# Mutating a nanobody against a DsbA family protein

The target is a DsbA family protein from Alteromonadales: MKKITLHIIVDPLCGWTYASVPLIIAAESTVGLTVEIHNGGMLTGHNVKPVSAAWREFAIKNDSIIAQKTGQLFGTNYTDGLLKMSGITLDSAPAITAILAAQELGISAGEMLSSVQHAYYAQGQNIMQLNVLTEVAAELGLNKRTFETHFNALEGDATAQHIAQSRGLLREINGQGFPSAAFEFDNCQWQYADIASFYGKTAQWSNYLRQSLALG

The starting nanobody, numbered sequentially along its chain: EVQLVESGGGLVQPGGSLRLSCAASGFTFSSYVMSWVRQAPGKGLEWIGRITLDGGTAYNPSLKSLVTISRDNSKNTLYLQMNSLRAEDTATYYCARARKGGHSRHIGGFEYWGQGTTVTVSS

This is the structural model for those sequences.
Amino acid sequence: MKKITLHIIVDPLCGWTYASVPLIIAAESTVGLTVEIHNGGMLTGHNVKPVSAAWREFAIKNDSIIAQKTGQLFGTNYTDGLLKMSGITLDSAPAITAILAAQELGISAGEMLSSVQHAYYAQGQNIMQLNVLTEVAAELGLNKRTFETHFNALEGDATAQHIAQSRGLLREINGQGFPSAAFEFDNCQWQYADIASFYGKTAQWSNYLRQSLALG
Amino acid sequence: EVQLVESGGGLVQPGGSLRLSCAASGFTFSSYVMSWVRQAPGKGLEWIGRITLDGGTAYNPSLKSLVTISRDNSKNTLYLQMNSLRAEDTATYYCARARKGGHSRHIGGFEYWGQGTTVTVSS
Repeated sequence: MKKITLHIIVDPLCGWTYASVPLIIAAESTVGLTVEIHNGGMLTGHNVKPVSAAWREFAIKNDSIIAQKTGQLFGTNYTDGLLKMSGITLDSAPAITAILAAQELGISAGEMLSSVQHAYYAQGQNIMQLNVLTEVAAELGLNKRTFETHFNALEGDATAQHIAQSRGLLREINGQGFPSAAFEFDNCQWQYADIASFYGKTAQWSNYLRQSLALG
Repeated sequence: EVQLVESGGGLVQPGGSLRLSCAASGFTFSSYVMSWVRQAPGKGLEWIGRITLDGGTAYNPSLKSLVTISRDNSKNTLYLQMNSLRAEDTATYYCARARKGGHSRHIGGFEYWGQGTTVTVSS
């Protein structure tokens, strides 16, 4: 059987990644397609950002567009709660570590990403905190202590290495940010996949994926 | 070759209990999330639930009180315990698995299925 891989570069704190979640799930549910999720660390290290009025204004403007395109929920606990709190530092790394930990335990990256972003955008939960991420994992059926053991092992160097590899891939495919996607075919050929053109168009995206598998 | 073989189906009276088994071979069973799915006559497929590598479970909310999923990795066997069975629980029951890294709740992505075992709940 030919191996065709769809690589998707994302970030848990990116609103346009949230817009792509239905597309990522559809890809993970497409027979014959291997999906690899690469977490790029949009807000890590020197790039972490405090929650601020300026950040909130920027986020809500983009979130309105996303909601119009996809119908996805941006809850009042997020827009009027979390985004108005002081002392919150937006850091992509904890959520990325949580996704990696869930994958080691058999939960797909897309399923964990979807649940983490729902907790953040729909429910206004602080996904920079391990206790929040542990509850998300538990809702997916993971044992809390086991999840946290994997999280602690992956935190720091392993997560940083994953981020570096993901950003390397983003540059290699000439991606313009998150999300970006490309097919890798068995013949070592790569083809950019314009995932952003499919926001709110999951059925069309699924057809595109199936057509791309047929051509591969 | 991946193989999943369900057993334990049959006729049971309303209010009764039944335990289904799924024998797995051709892959490292302990490394995969496993799912149960059912199909009532003339109906679509219905996801029942899943069990993770370490035994954690998640269930379809409408079925949560009726079913318990367990696994025995030493026997490469998945189990579905069903209690307080009703006529509407009459269905063919399948065990299934996604590809590695695939979505464990979205039935459309399940690539490996058993042949199913039929449960009939009737007086």

All structures and binding effects here are predicted by computer, and none is measured in a laboratory.

1. Q: The starting design, our first incumbent, has no reliable pose on the target, so its contacts are unknown. Does mutating its CDR3 glycine 102 to valine and histidine 106 to isoleucine hurt binding? A: Yes, predicted binding suffers. The pose remains uncertain, and neither mutation can be blamed alone.

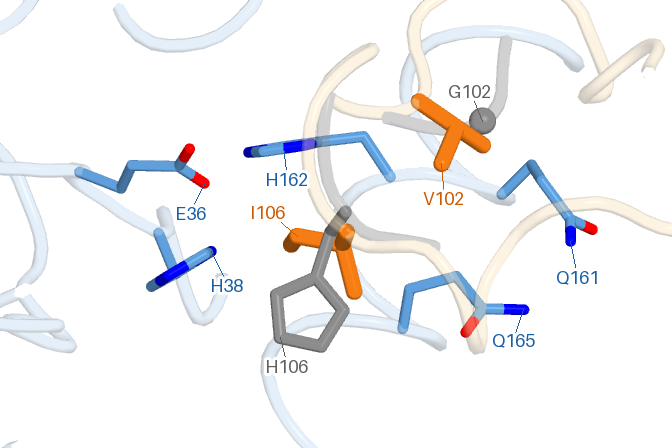
Glycine 102 to valine and histidine 106 to isoleucine, with the old binder laid onto the new pose, old side chains gray, new ones orange, and target Glu36, His38 and His162 blue. Only one of the repeated predictions is pictured each time, with dashes for its possible hydrogen bonds; a bond that most other predictions lack is treated as absent in the text.

2. Q: Is binding lower or higher after changing binder histidine 106 to tyrosine and glycine 109 to alanine, both without known partners? A: Lower, in the prediction. No trustworthy pose emerges to explain why.

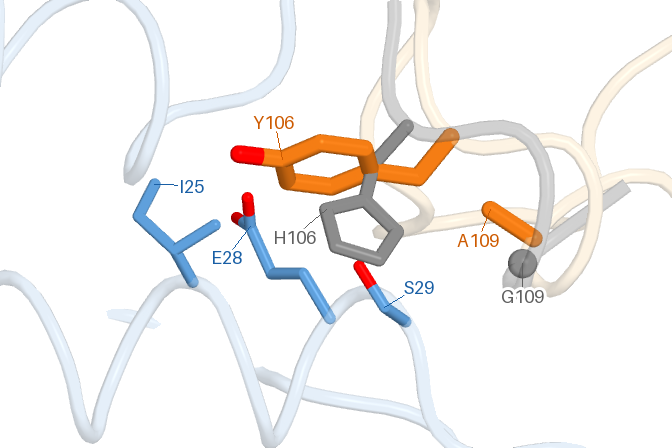
Histidine 106 to tyrosine and glycine 109 to alanine, with target Ile25, Glu28 and Ser29.

3. Q: How does valine 33 to serine, at a CDR1 position with undefined contacts, affect the favorability of binding? A: Computed favorability goes down. Losing a hydrophobic side chain may matter, but the placement is too uncertain to tell.

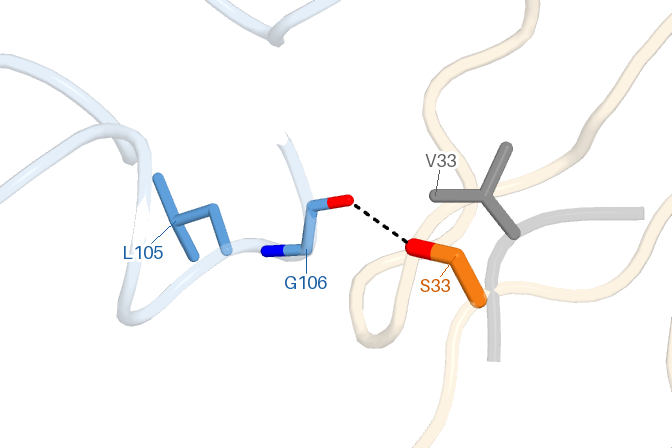
Valine 33 to serine, with target Leu105 and Gly106.

4. Q: Would glycine 56 to alanine, in the still unplaced CDR2, make the nanobody a worse or better binder? A: Worse, according to the model. Again there are no dependable contacts to interpret.

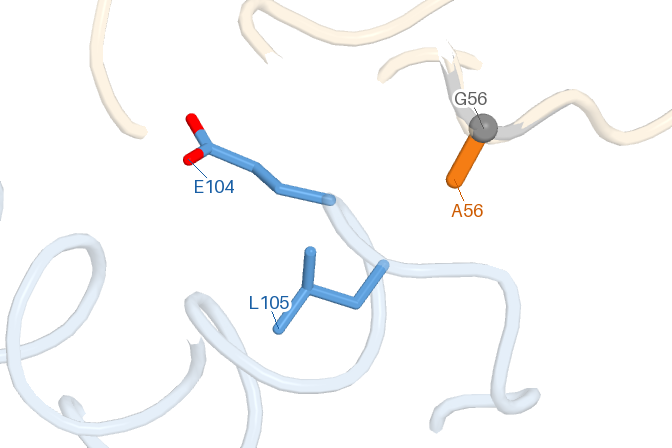
Glycine 56 to alanine, with the old binder laid onto the new pose near target Glu104 and Leu105.

5. Q: Binder Asp54 and His103 have no established partners either. Do aspartate 54 to phenylalanine and histidine 103 to serine weaken or strengthen the grip? A: Together they weaken the predicted grip. The pose is unresolved, and the starting design remains the incumbent.

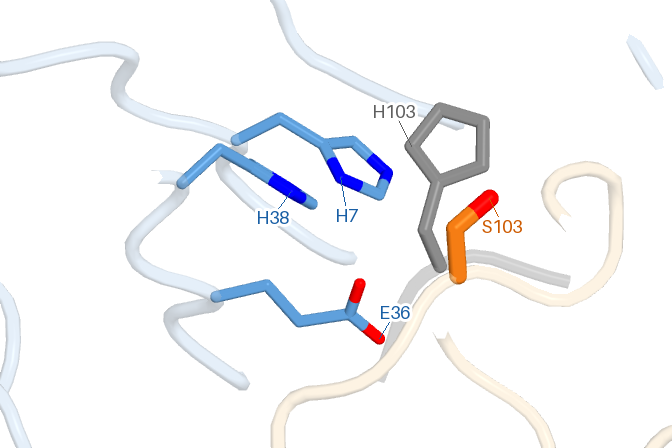
Histidine 103 to serine, with the old binder laid onto the new pose near target His7, Glu36 and His38.

6. Q: Does phenylalanine 110 to leucine, at a CDR3 position with unknown contacts, make the nanobody stick better? A: Yes, predicted binding improves greatly, and this mutant becomes the incumbent. It has a credible pose, yet Leu110 makes no consistent contact with the target, so contacts do not explain the gain. Perhaps leucine lets CDR3 settle into a more suitable shape.

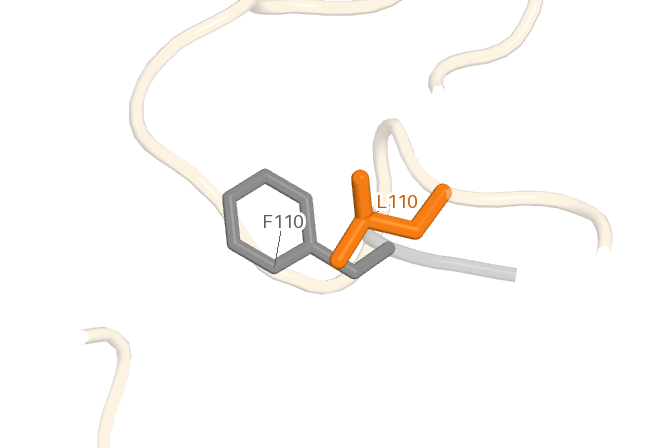
Phenylalanine 110 to leucine, with no target residue close enough to draw.

7. Q: In CDR3, Arg105 forms a salt bridge with target Glu111 and a hydrogen bond to the backbone of target Glu139. Does arginine 105 to tryptophan hurt binding? A: Yes, modelled binding suffers badly, and the pose becomes unreliable. The likely reason is that a rigid, neutral ring cannot replace a flexible, positive side chain beside glutamate.

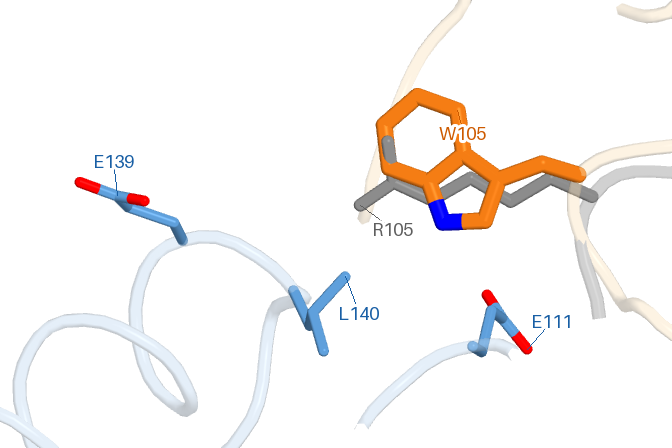
Arginine 105 to tryptophan, with target Glu111, Glu139 and Leu140.

8. Q: Ile107 in CDR3 has no regular partner on the target. Is binding lower or higher after isoleucine 107 to valine? A: Neither; the prediction is essentially the same. Valine finds no partner either, so the missing methyl group appears dispensable. The incumbent keeps isoleucine.

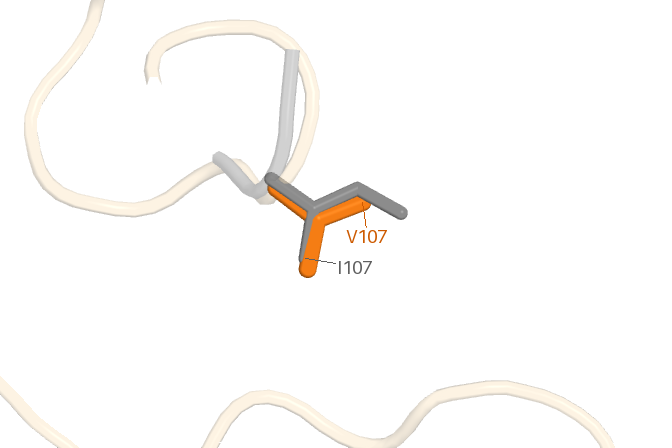
Isoleucine 107 to valine, with no target residue within drawing range.

9. Q: Ser104 in CDR3 hydrogen-bonds to target Glu111 through both backbone and side chain. How does serine 104 to isoleucine affect the favorability of binding? A: It falls sharply in the model, and the nanobody can no longer be placed with confidence. Isoleucine lacks the hydroxyl, and its branched bulk probably crowds the loop.

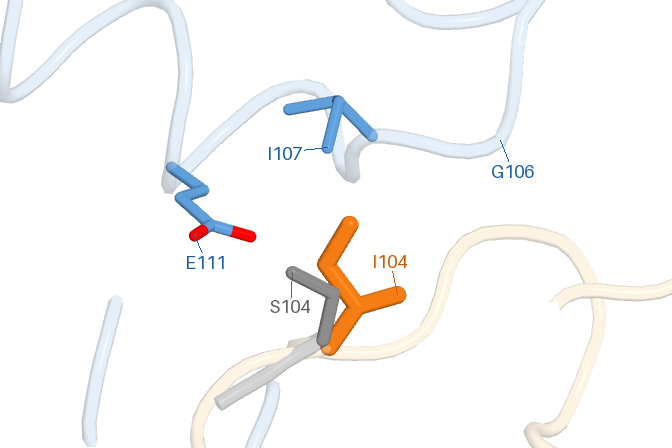
Serine 104 to isoleucine, laid onto the earlier pose near target Gly106, Ile107 and Glu111.

10. Q: Would arginine 105 to tyrosine, replacing the binder's link to target Glu111 and Glu139, make binding worse or better? A: Far worse, by prediction, with no dependable pose. Tyrosine can donate a hydrogen bond but, like tryptophan, is uncharged, which suggests that the positive charge matters.

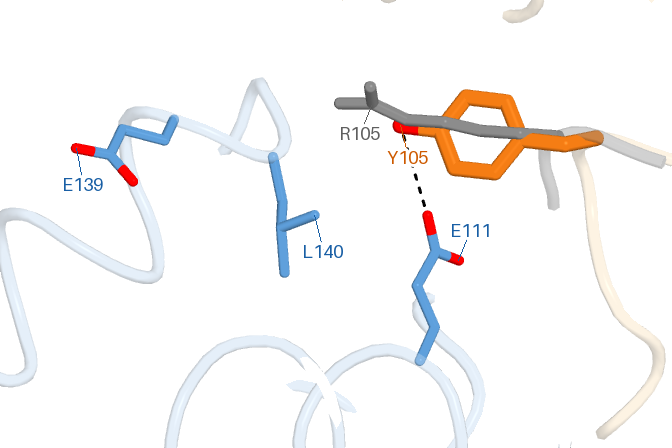
Arginine 105 to tyrosine, with target Glu111, Glu139 and Leu140.

11. Q: Ala58 in CDR2 makes no lasting contact with the target. Does alanine 58 to leucine weaken or strengthen the grip? A: It strengthens the expected grip, and Leu58 joins Leu110 in the incumbent. The longer side chain reaches target Leu140, probably burying hydrophobic surface that alanine leaves uncovered.

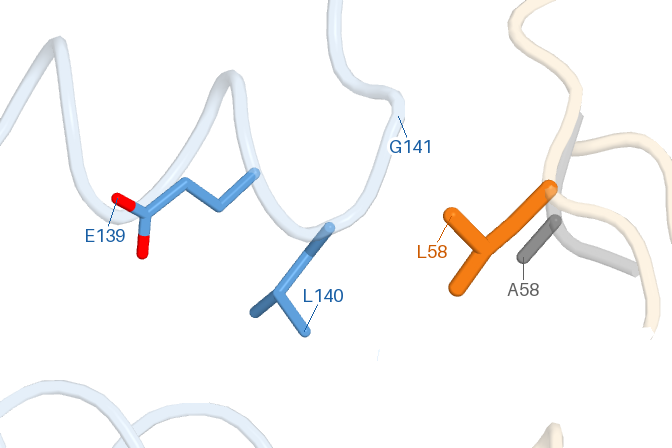
Alanine 58 to leucine, with target Glu139, Leu140 and Gly141.

12. Q: Binder Ser104 is a hydrogen-bond partner of target Glu111. Does serine 104 to tyrosine make the nanobody stick better? A: No, computed binding gets much worse, and no convincing pose remains. Tyrosine has a hydroxyl, but at the far end of a large ring. As with isoleucine, lack of room is a plausible cause.

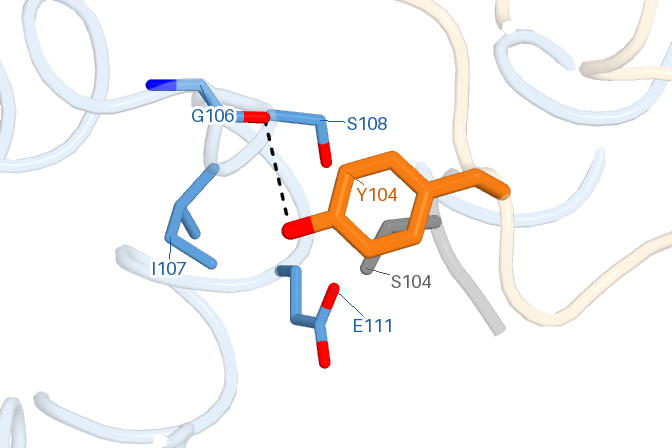
Serine 104 to tyrosine, with target Gly106, Ile107, Ser108 and Glu111.

13. Q: Binder Leu58 rests against target Leu140. Does leucine 58 to arginine hurt binding? A: Yes, predicted binding suffers, so leucine stays. Arginine still meets Leu140 and adds hydrogen bonds to the backbones of target Ala138 and Glu139, while binder Asp54 loses touch with target Leu105. The new bonds may not repay the cost of partly burying a charge.

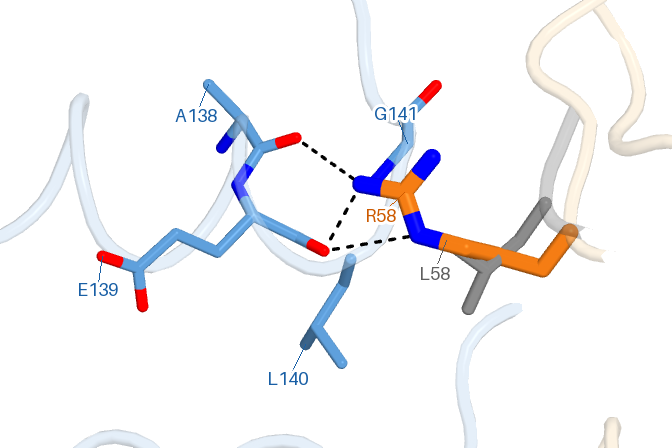
Leucine 58 to arginine, with target Ala138, Glu139 and Leu140.

14. Q: Arg50 in CDR2 hydrogen-bonds to the backbone of target Leu140. Is binding lower or higher after arginine 50 to valine? A: Much lower in the model, and the pose turns uncertain. Valine has neither the reach nor the donor groups for that bond, which probably helps anchor the nanobody at this helix end.

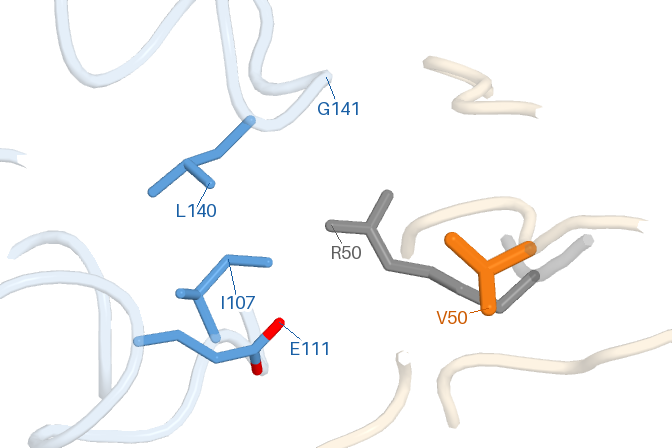
Arginine 50 to valine, with target Ile107, Glu111 and Leu140.

15. Q: Arg99 in CDR3 hydrogen-bonds to the backbones of target Glu28, Thr30 and Leu33. How does arginine 99 to aspartate affect the favorability of binding? A: It is predicted to be essentially unaffected, and the incumbent stands. Asp99 has no stable contact, binder Ser104 releases target Glu111, and binder Asp54 leaves target Leu105. In possible compensation, binder Arg50 gains a salt bridge to target Glu111, and binder His106 meets target Ile25.

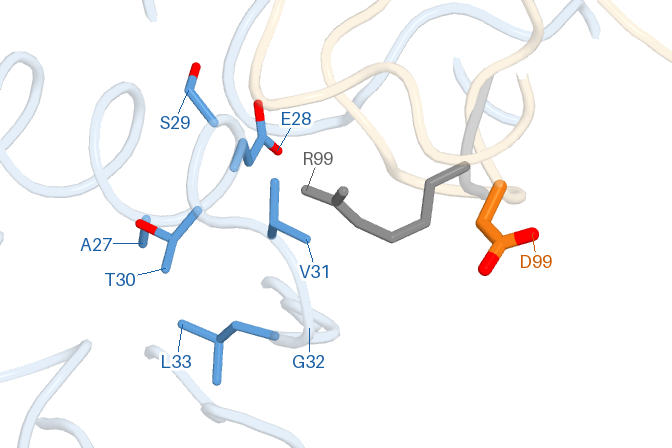
Arginine 99 to aspartate, with target Glu28, Thr30 and Leu33.

16. Q: Leu53 in CDR2 lies against target Leu105, while the binder's own Glu111, in CDR3, has no consistent target contact. Do leucine 53 to isoleucine and glutamate 111 to aspartate make the nanobody stick better? A: Yes, computed binding improves, and both enter the incumbent. Ile53 keeps the Leu105 contact, and Asp111 has no regular partner. Binder Arg50 gains a salt bridge to target Glu111 and binder His106 reaches target Ile25, while binder Ser104 and Asp54 let go of target Glu111 and Leu105, respectively. This resettling may explain the gain, but neither mutation can be credited alone.

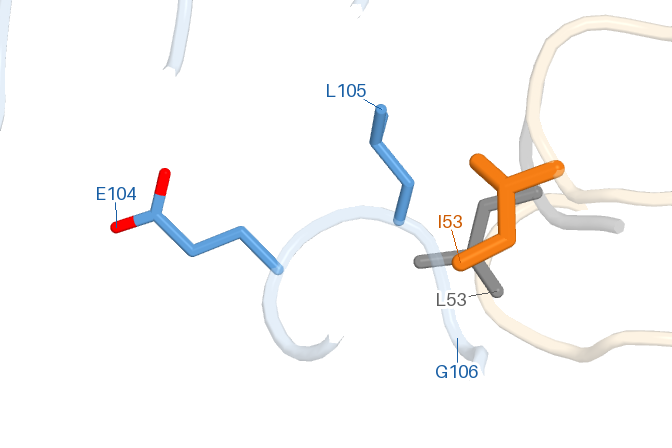
Leucine 53 to isoleucine, with target Glu104, Leu105 and Gly106.

17. Q: Asp54 in CDR2 hydrogen-bonds to the backbone of target Asn143 and sits against target Thr146. Does aspartate 54 to leucine hurt binding? A: Yes, expected binding suffers severely. Leucine only grazes target Leu105 and Thr146, and binder His106 parts from target Ile25. The site seems to need a hydrogen-bond acceptor, which a hydrocarbon side chain cannot supply.

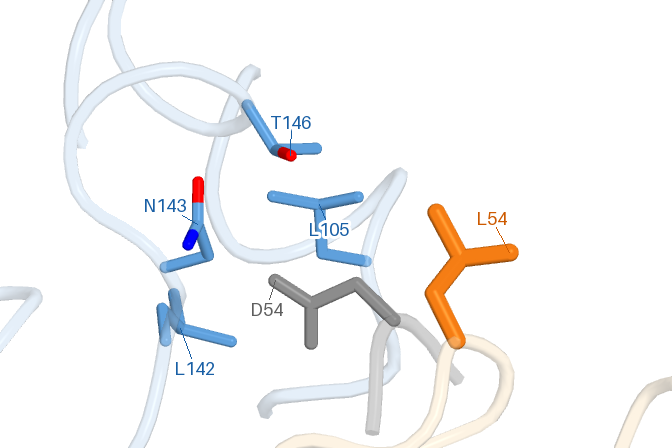
Aspartate 54 to leucine, with target Leu105, Asn143 and Thr146.

18. Q: Gly108 in CDR3 just brushes target Glu28, Ser29, Thr30 and Val31. Would glycine 108 to asparagine make binding worse or better? A: Worse, in the prediction, so glycine stays. Asparagine presses against target Ser29 and Val31, but binder Arg99 loses its bond to the backbone of target Thr30. The added side chain may push the loop out of position.

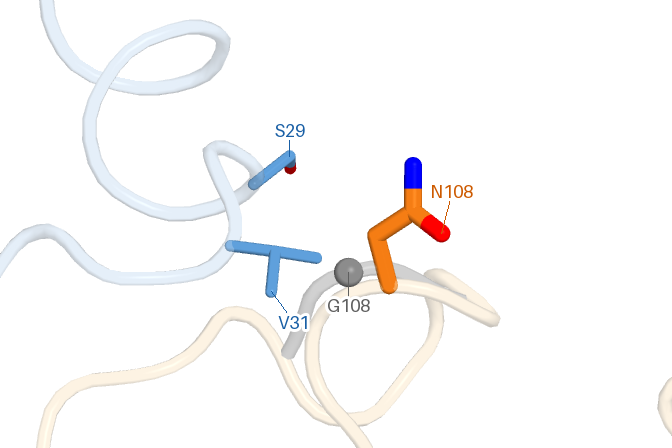
Glycine 108 to asparagine, with target Ser29 and Val31.

The best design overall is mutant 16, which carries phenylalanine 110 to leucine, alanine 58 to leucine, leucine 53 to isoleucine and glutamate 111 to aspartate. It is predicted to bind far better than the start, with moderate confidence in its modelled interface.

Its sequence is: EVQLVESGGGLVQPGGSLRLSCAASGFTFSSYVMSWVRQAPGKGLEWIGRITIDGGTLYNPSLKSLVTISRDNSKNTLYLQMNSLRAEDTATYYCARARKGGHSRHIGGLDYWGQGTTVTVSS

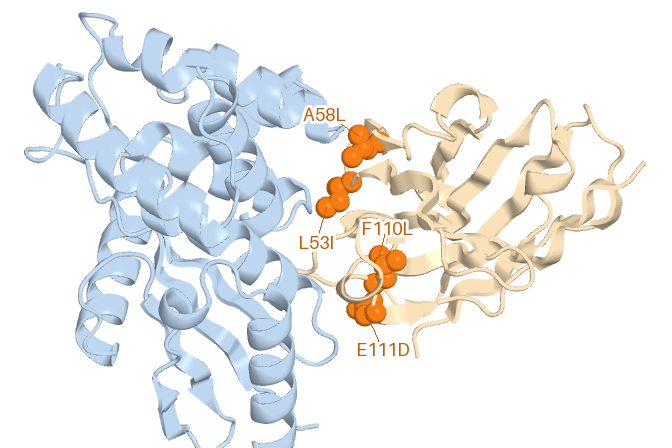
The final complex, with the target pale blue, the binder pale orange and side chains that differ from the start as orange spheres.

So what does this target want? The predictions favor arginines at binder positions 50 and 105, both paired with target Glu111, and an aspartate at 54 to accept a hydrogen bond from the backbone of target Asn143. Around these polar anchors they favor aliphatic packing, with binder Leu58 on target Leu140 and binder Ile53 on target Leu105. Binder Val33, against target Gly106, is preferred to serine, though that comparison comes from the starting design.

In CDR3, the predictions favor a small residue at 104, glycine at 108, and leucine over phenylalanine at 110, even without a direct contact. Binder His103 and His106 cover the target helix around Ile25, though neither is mutated alone. Position 107 tolerates valine, and position 99 tolerates aspartate despite the lost hydrogen bonds.

The changes to avoid, by these predictions, are hydrophobic or aromatic replacements for the charged anchors, bulk at 104 or 108, and arginine at 58. Mutants 13 and 18 show that a side chain can gain contacts while the design as a whole loses predicted affinity.